Substitutions in an antibody against a bacterial transcriptional activator domain

The target is a bacterial transcriptional activator domain-containing protein from Actinomycetes.

Target sequence: MRHLAMSYARSGRTGDAEALFVRLLMLDPYDERVHRSRVRTLLRAGRHGEARRAFARWAHAMAEIDAPVPDAEMLPARALPPPL

Starting antibody Fv, with each chain numbered sequentially: VH: EVQLVESGPALVKPTQTLTLTCSFSGFSLSTTDFIVSWIRQPPGKALEWLALISFVKPPKYITYSSSLKTRLTISKDTSKSQVVLTMTNMDPVDTATYYCARSPPGSRRDGRALDLWGRGTLVTVSS VL: QPVLTQPPSASGTPGQRVTISCSGSSSNIGSYIVSWYQQVPGTAPKLLIYGNSKRPSGVPDRFSGSKSATSASLAISGLQSEDEADYYCAAYDSSLEEWLVFGGGTKLTVL

Backbone model:
């Protein structure tokens, strides 16, 4: 399923890829490979607001299991919260 | 003052099981979320991470080096302020200085940086 | 296998600026925070840089860290003889699922 989602992502079928990523995360909410692929797919598609929210879910899931939390610096400035 | 001290045998024969103890003082195992790791360094070589145990959450927060996981067990004894590492089937290539180290609260966002290290204990595996 | 690659050695004279590189991949430096450790010969490592670029209390501001893409860099300005040590980068690697992968280390010699 993840390989099919990646195939959709590479072909620009972002909506189809997203649907599969969501299903994969319903099966395993802590699958870091799926979280990372989802964020990268949204970033590649220019969907920065969605990428920021997906990144937050990834970071939260990793924190729940005491796993390394991804670095927000992997996001472009457009996907980060505005500075205060 | 916060300190970590490694203890264990200086000499181990091949095939024996190594048991190392990390003792700490100056912080509580029951009231602070932190992580204890074991790291080793063969003479003249690079650092190698072995295992960690978290003091906040249930057993899912124990992880091991993927290449050594079948030989490693990490546990804690909060009543003694100790973490114990056990490594089975020792071989001469396991000769190294073994360190314990701590990641402080909030270290999850810092890539689990090891801000406090013990002095290390040299373990020689010789037939 | 993705490994953090450092030059095995570096050198400089007192007062100079030196940089030590750490090359990784998207599974480690590209996605996760980098830390740096200094190890003076015969001693335990100590934390030098955390959170990519932050210094712990007691580390002089002549030590600085940065990262870009899948590489990290440690810079030492105003080089001093006491800076002669081994330097290690470290990060999580998601493909190996290794909590902390260390680079091979760089031996810095102060000439």
């Amino acid at each position: 399923m993840r390989h099919l989602a990646m195939s959709y992502a590479r072909s620009g079928r972002t909506g189809d890829a997203e649907a599969l990523f969501v299903r994969l995360l319903m099966l395993d909410p802590y699958d870091e490979r799926v979280h990372r692929s989802r964020v990268r797919t949204l970033l590649r598609a220019g969907r920065h607001g969605e990428a920021r929210r997906a990144f937050a879910r990834w970071a939260h899931a990793m924190a729940e299991i005491d796993a390394p939390v991804p670095d927000a610096e992997m996001l472009p400035a457009r996907a980060l919260p505005p500075p205060l | 003052e916060v300190q970590l001290v490694e203890s264990g045998p200086a000499l181990v024969k091949p095939t024996q099981t190594l048991t190392l103890t990390c003792s700490f003082s100056g912080f509580s195992l029951s009231t602070t979320d932190f992580i204890v790791s074991w790291i080793r360094q063969p003479p003249g070589k690079a650092l190698e991470w072995l295992a960690l145990i978290s003091f906040v959450k249930p057993p899912k927060y124990i992880t091991y080096s993927s290449s050594l996981k079948t030989r490693l067990t990490i546990s804690k004894d909060t009543s003694k302020s100790q973490v114990v590492l056990t490594m089975t089937n020792m071989d001469p290539v396991d000769t190294a200085t073994y360190y314990c180290a701590r990641s402080p609260p909030g270290s999850r966002r810092d890539g689990r940086a090891l801000d406090l290290w013990g002095r290390g204990t040299l373990v020689t595996v010789s037939s | 296998q993705p490994v953090l690659t450092q030059p095995p050695s570096a050198s400089g004279t007192p007062g100079q600026r030196v940089t030590i590189s750490c090359s990784g991949s998207s599974s480690n430096i590209g996605s996760y925070i980098v830390s740096w450790y200094q190890q003076v010969p015969g001693t335990a490592p100590k934390l030098l840089i955390y959170g990519n670029s932050k210094r712990p209390s007691g580390v002089p501001d002549r030590f600085s860290g940065s990262k870009s893409a899948t590489s990290a860099s440690l810079a030492i300005s105003g080089l001093q003889s006491e800076d002669e040590a081994d330097y290690y980068c470290a990060a999580y690697d998601s493909s190996l699922e290794e909590w902390l992968v260390f680079g091979g280390g760089t031996k810095l010699t102060v000439l």

All structures and outcomes here come from computation, not from experiment.

1. Light-chain I33D is predicted to bind far worse than the starting design. In that design, I33 sits in CDR-L1 and packs against the target's D71. With aspartate in its place, the model no longer settles on a reliable pose, so there are no new contacts to inspect. Trading a hydrophobic side chain for a negative charge beside another negative charge is a plausible cause. The starting design remains the baseline.

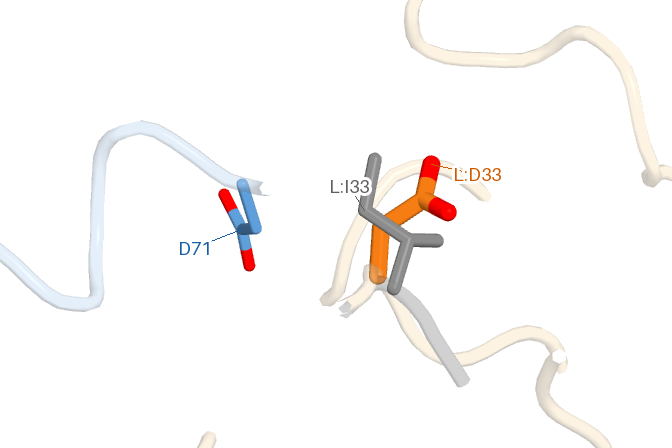
Light-chain I33D beside target D71, with the old side chain in gray, the new one in orange and the target's residues in blue. Each close-up shows one of several predicted models, with close polar atoms joined by dashes; the text counts only contacts that most of the models share.

2. Light-chain I33N also ranks far worse. Asparagine is close to aspartate in shape but carries no charge, and it too leaves the antibody without a dependable pose. Repulsion from the target's D71 therefore cannot be the whole story. Both substitutions replace a branched, nonpolar side chain with a polar one, which suggests that isoleucine's packing is what matters. I33 stays.

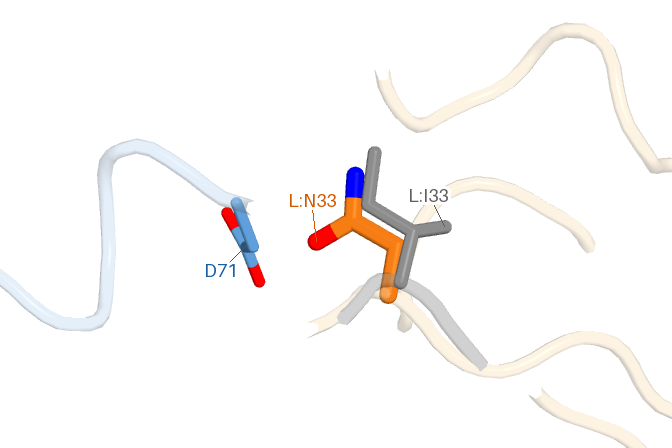
Light-chain I33N near target D71, with the mutant laid onto the earlier design's pose.

3. For light-chain S31D, the predicted effect is positive. The original serine, also in CDR-L1, holds the target's D71 through a hydrogen bond between the two backbones. Aspartate keeps that bond and adds salt bridges to R36 and R40, two arginines one turn apart on a target helix. A single carboxylate can reach both, which likely explains the gain. This mutant becomes the baseline.

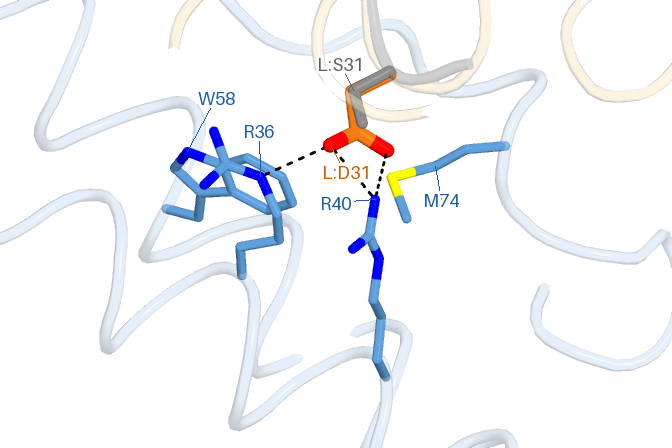
Light-chain S31D with target R36, R40, W58 and M74.

4. Light-chain Y32F + Y92R ranks far below the baseline. Y32 in CDR-L1 hydrogen-bonds to the target's E32 and R36 and lies against its P68, V69 and P70, while Y92 in CDR-L3 rests on P68. The mutant removes the first tyrosine's hydroxyl and swaps the second's ring for a flexible, charged chain. No convincing pose emerges, and the damage cannot be assigned to either substitution alone. Both tyrosines are kept.

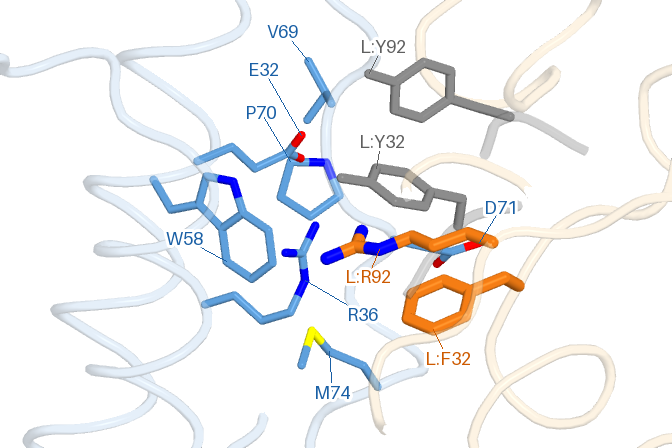
Light-chain Y32F + Y92R, with target residues including E32, R36, V69 and P70.

5. Light-chain S94A is predicted to bind worse. The CDR-L3 serine forms a hydrogen bond with the target's R36, whereas alanine has no hydroxyl and only grazes R36 and E32. Nearby, light-chain Y32 also loses its bond to R36, although light-chain Y92 gains one to E32. The thinner polar network around R36 may account for the drop. The baseline is unchanged.

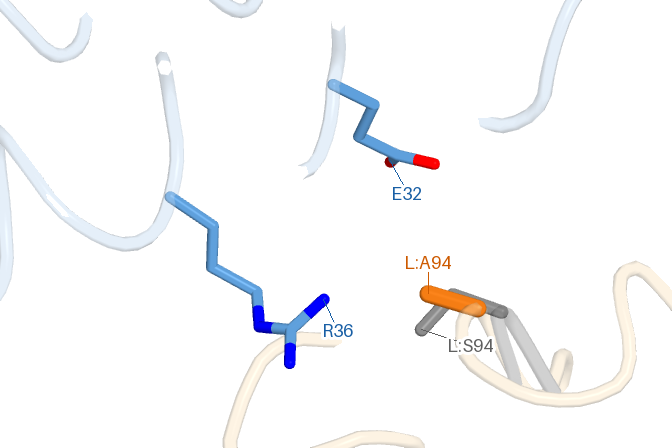
Light-chain S94A beside target E32 and R36.

6. With light-chain D31R + Y32F, the predicted effect is strongly negative. D31 pairs with the target's R36 and R40, and Y32 offers its hydroxyl to E32 and R36. Once both are replaced, the model cannot place the antibody with confidence. An arginine facing two target arginines would be expected to turn attraction into repulsion, but the missing hydroxyl may contribute too. Neither substitution is carried forward.

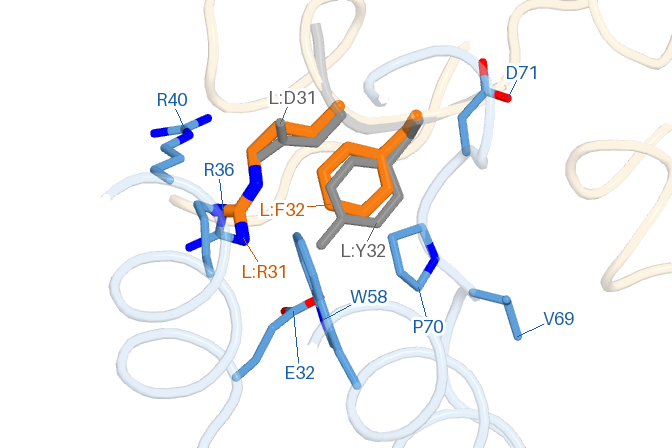
Light-chain D31R + Y32F laid onto the earlier design's pose, with target residues including E32, R36, R40 and D71.

7. Heavy-chain R108V + light-chain S94A ranks better. R108 in CDR-H3 packs on the target's A63 and forms a salt bridge with D66. Valine gives up the bridge but touches both A63 and V69, and light-chain A94 now packs against R36 instead of hydrogen-bonding to it. The surroundings adjust as well. Heavy-chain I35 meets the target's D66 and heavy-chain Y61 meets A67, while light-chain Y32 gains the target's W58 and lets go of P68, V69 and its bond to R36. Since S94A alone ranks worse on the same baseline, the improvement points to R108V. Perhaps a long, charged side chain fits poorly here despite its salt bridge. Both substitutions enter the new baseline.

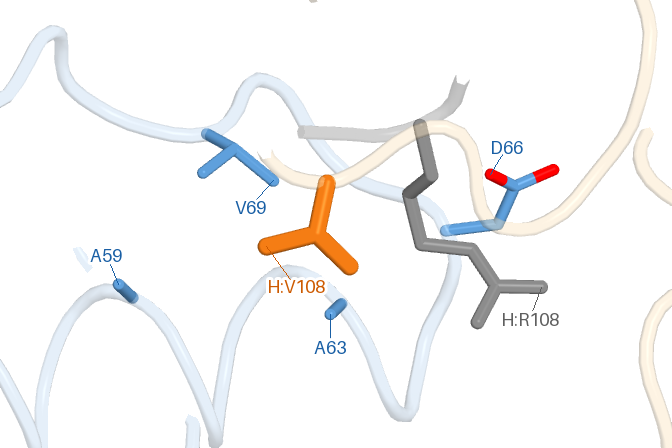
Heavy-chain R108V with target A59, A63, D66 and V69.

8. The predicted effect of light-chain D31G is negative. Glycine preserves the backbone hydrogen bond to the target's D71, but the salt bridges to R36 and R40 disappear, along with the packing that aspartate now makes on M74. Light-chain Y32 returns to its earlier contacts with R36, P68 and V69 and leaves W58, which evidently does not compensate. With both serine and glycine ranking below aspartate, the carboxylate looks like the valuable part. D31 stays.

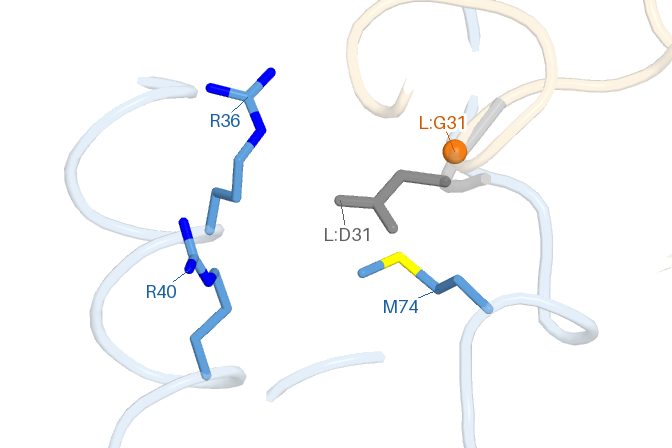
Light-chain D31G with target R36, R40 and M74.

9. Light-chain Y92R + A94S is predicted to bind much worse. In the baseline, Y92 hydrogen-bonds to the target's E32 and packs on P68. Arginine still touches P68 and forms a salt bridge with E32, which looks like a fair trade. The restored serine, however, only brushes R36 and E32, where alanine packs on R36, and light-chain Y32 loses the target's W58. These modest changes do not readily explain so large a fall. Y92R appears in two very poor mutants, which makes it a suspect, but it has a partner both times. The baseline holds.

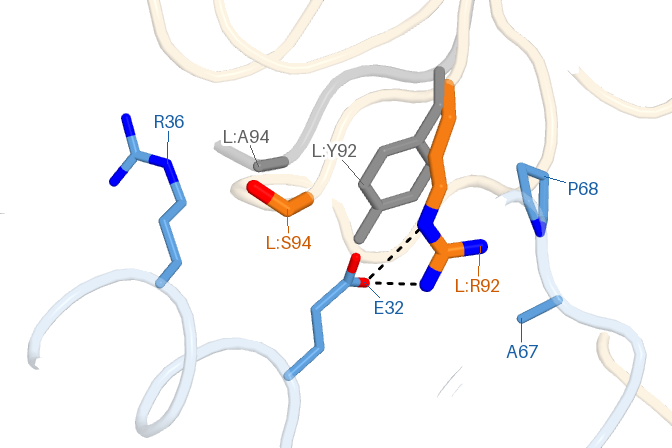
Light-chain Y92R + A94S with target E32, R36, A67 and P68.

10. Light-chain I33N, now on the improved baseline, again ranks far worse. This time there is a pose to examine, and asparagine packs on the target's D71 as isoleucine does. Light-chain Y32 picks up P68 and V69, while heavy-chain Y61 and V108 lose A67 and A63, respectively. The contacts say little about why the penalty is so large. Isoleucine's nonpolar bulk may fit the interface better or help hold CDR-L1 in shape, and it is retained.

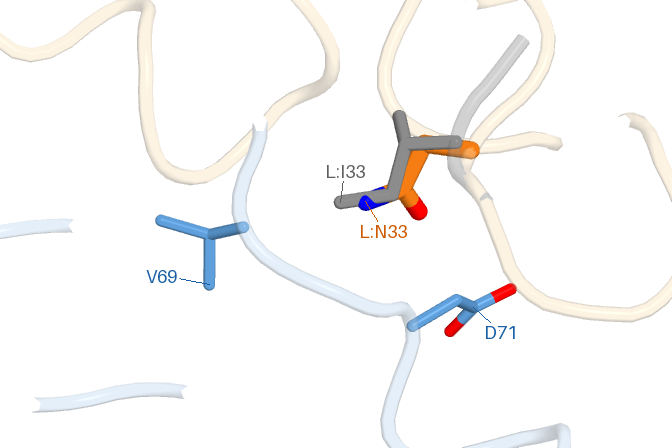
Light-chain I33N beside target V69 and D71.

11. Light-chain S27D is predicted to bind better. The CDR-L1 serine is only just within reach of the target's R36, and aspartate turns that marginal contact into a salt bridge. R36 now has two acidic partners, light-chain D27 and D31. Heavy-chain V56 and V108 lose their packing on the target's D66 and A63, respectively, but the added charge pairing appears to outweigh that. S27D joins the baseline.

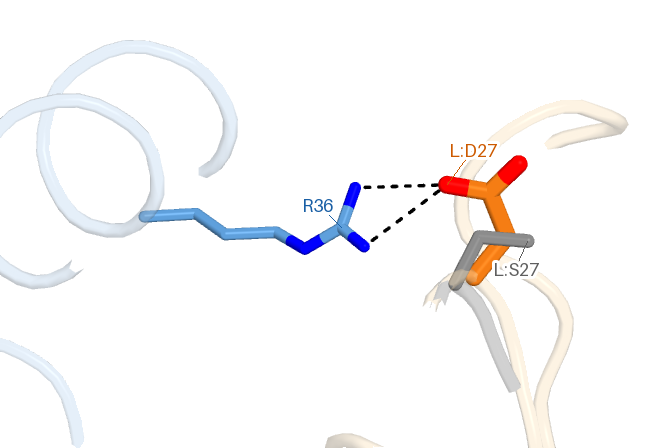
Light-chain S27D beside target R36.

12. Heavy-chain P104L + light-chain Y32F has a large negative predicted effect. Position 104 in CDR-H3 makes no lasting contact with the target as either proline or leucine. Phenylalanine at light-chain 32 keeps the packing on the target's W58 and P70 but cannot hydrogen-bond to E32, and the antibody's pose shifts. Proline restricts the backbone, so replacing it could reshape the loop without changing any contact of its own. The two effects cannot be separated, and the mutant is dropped.

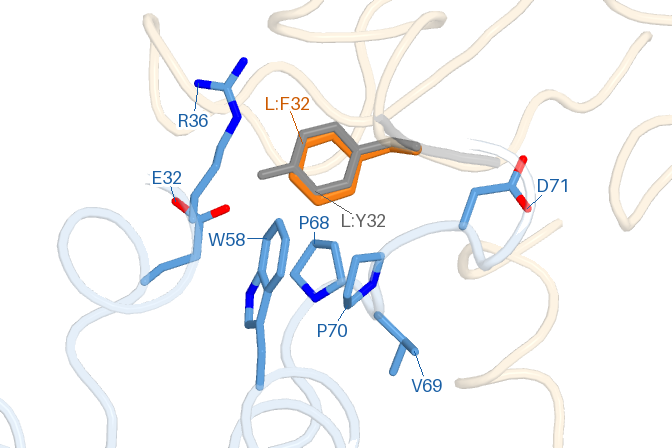
Light-chain Y32F with target residues including E32, R36, W58 and P70.

13. Light-chain Y32F + E98Q ranks worse than the baseline. Neither glutamate nor glutamine at position 98 in CDR-L3 touches the target consistently. F32 packs on the target's R36, W58 and P70, and heavy-chain S54 gains packing on D66, but the hydrogen bond from position 32 to the target's E32 is gone. That bond is the most visible loss, though removing a negative charge at 98 could also matter. The baseline stands.

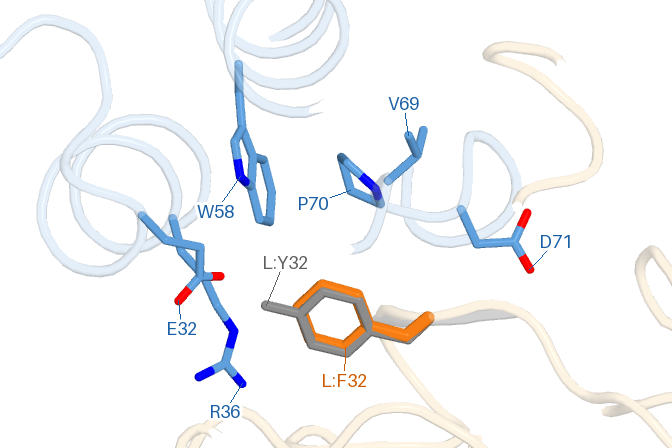
Light-chain Y32F among target E32, R36, W58, V69, P70 and D71.

14. Heavy-chain D33G + light-chain Y32F is likewise predicted to bind worse. Heavy-chain position 33, in CDR-H1, has no stable target contact before or after. F32 again lies against the target's R36, W58 and P70 without bonding to E32. Heavy-chain V56 regains D66, and light-chain N52 loses its hydrogen bond to E73. Every mutant containing Y32F so far ranks below its baseline, which suggests that the hydroxyl is useful, although none tests it alone. Both substitutions are left behind.

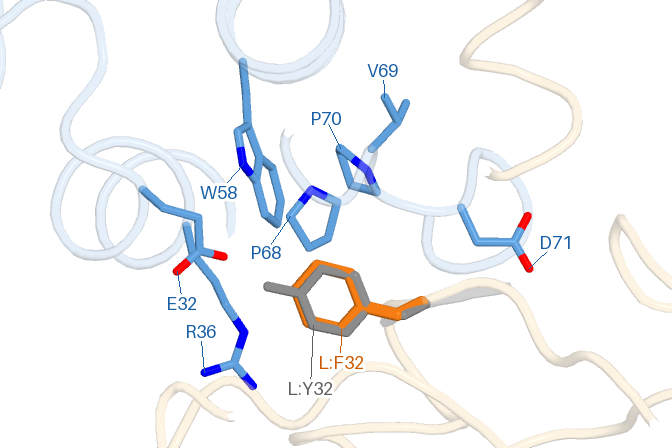
Light-chain Y32F with target residues including E32, R36, W58 and P68.

15. For light-chain S53D, the predicted effect is neutral. This CDR-L2 position makes no sustained contact with the target as serine or as aspartate. Some packing appears elsewhere, with heavy-chain V56 and light-chain W99 on the target's D66 and heavy-chain V108 on A63, but the ranking hardly moves. Unlike the aspartates at light-chain 27 and 31, this one has no target arginine to pair with, so extra negative charge alone seems insufficient. S53 is kept.

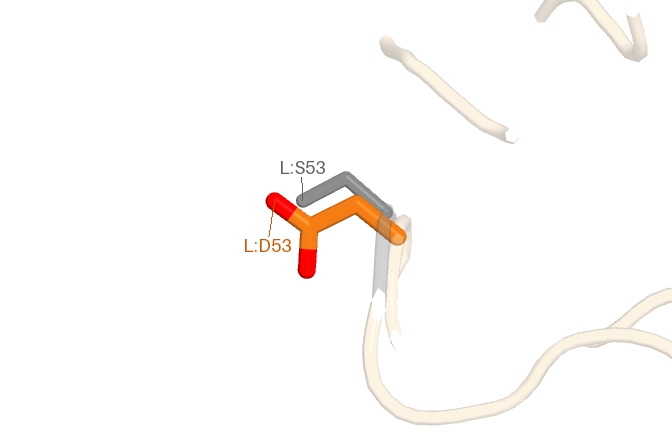
Light-chain S53D, with no target residue close enough to be drawn.

16. Heavy-chain V108G ranks about level with the baseline. By now, valine only skims the target's A59, V69 and P70. Glycine uses its backbone to hydrogen-bond to D66 and to the backbone of V69. Heavy-chain G106, S107 and R112 also gain hydrogen bonds to D66, while light-chain N52 loses its bond to E73. The extra bonds bring no net benefit. Because glycine does as well as valine, the earlier gain at this position probably owes more to removing arginine than to valine's packing. V108 remains.

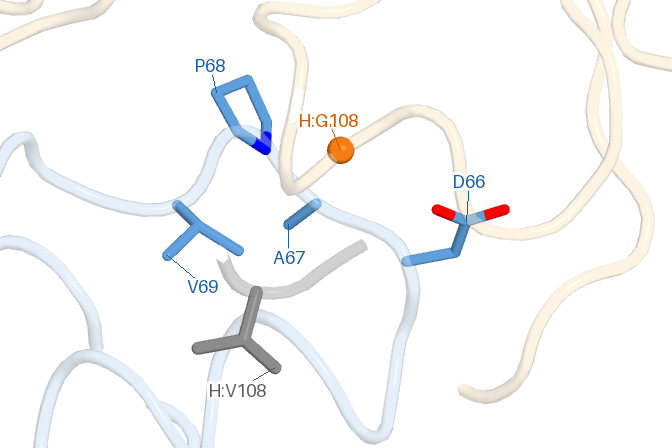
Heavy-chain V108G with target D66, A67, P68 and V69, with the old antibody laid onto the new pose.

The best design overall is mutant 11, which carries heavy-chain R108V and light-chain S27D + S31D + S94A. It is predicted to bind far better than the starting design, and its modelled interface has moderate confidence.

Final sequence: VH: EVQLVESGPALVKPTQTLTLTCSFSGFSLSTTDFIVSWIRQPPGKALEWLALISFVKPPKYITYSSSLKTRLTISKDTSKSQVVLTMTNMDPVDTATYYCARSPPGSVRDGRALDLWGRGTLVTVSS VL: QPVLTQPPSASGTPGQRVTISCSGSSDNIGDYIVSWYQQVPGTAPKLLIYGNSKRPSGVPDRFSGSKSATSASLAISGLQSEDEADYYCAAYDASLEEWLVFGGGTKLTVL

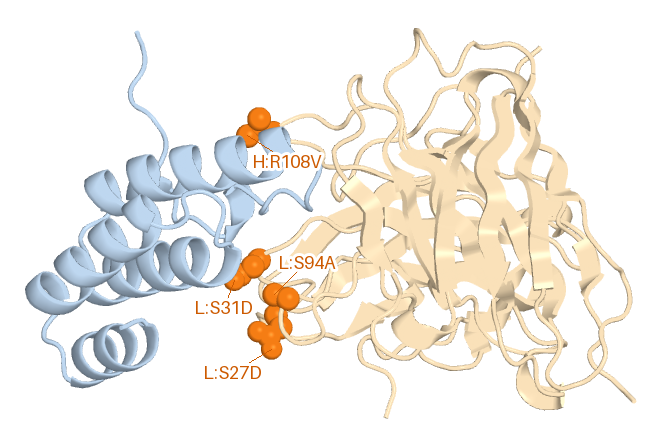
The whole final complex, with the target in pale blue, the antibody in pale orange and the side chains that differ from the start as orange spheres.

Against this target, the predictions favor an interface led by CDR-L1. Aspartates at light-chain 27 and 31 pair with the target's R36, and the one at 31 also reaches R40. Light-chain 33 favors nonpolar isoleucine against the target's D71. Tyrosine looks the safer choice at light-chain 32, where it bonds to the target's E32 and packs on W58 and P70, and at light-chain 92 beside P68, though neither is tested singly. Heavy-chain 108 does well with a small, uncharged residue.

The target's acidic residues are held by positions that are never varied: heavy-chain S54, Y61 and R112 on D66, light-chain N52 on D71 and E73, and light-chain K67 on D71. Light-chain W99, also untested, packs on P68. The predictions argue against aspartate or asparagine at light-chain 33, losing the acid at light-chain 31 and, less firmly, arginine at light-chain 92. Alanine at light-chain 94 is carried along without evidence that it helps. Added charge is favored where it meets the target's R36 and R40, while a salt bridge elsewhere is no guarantee of a better ranking.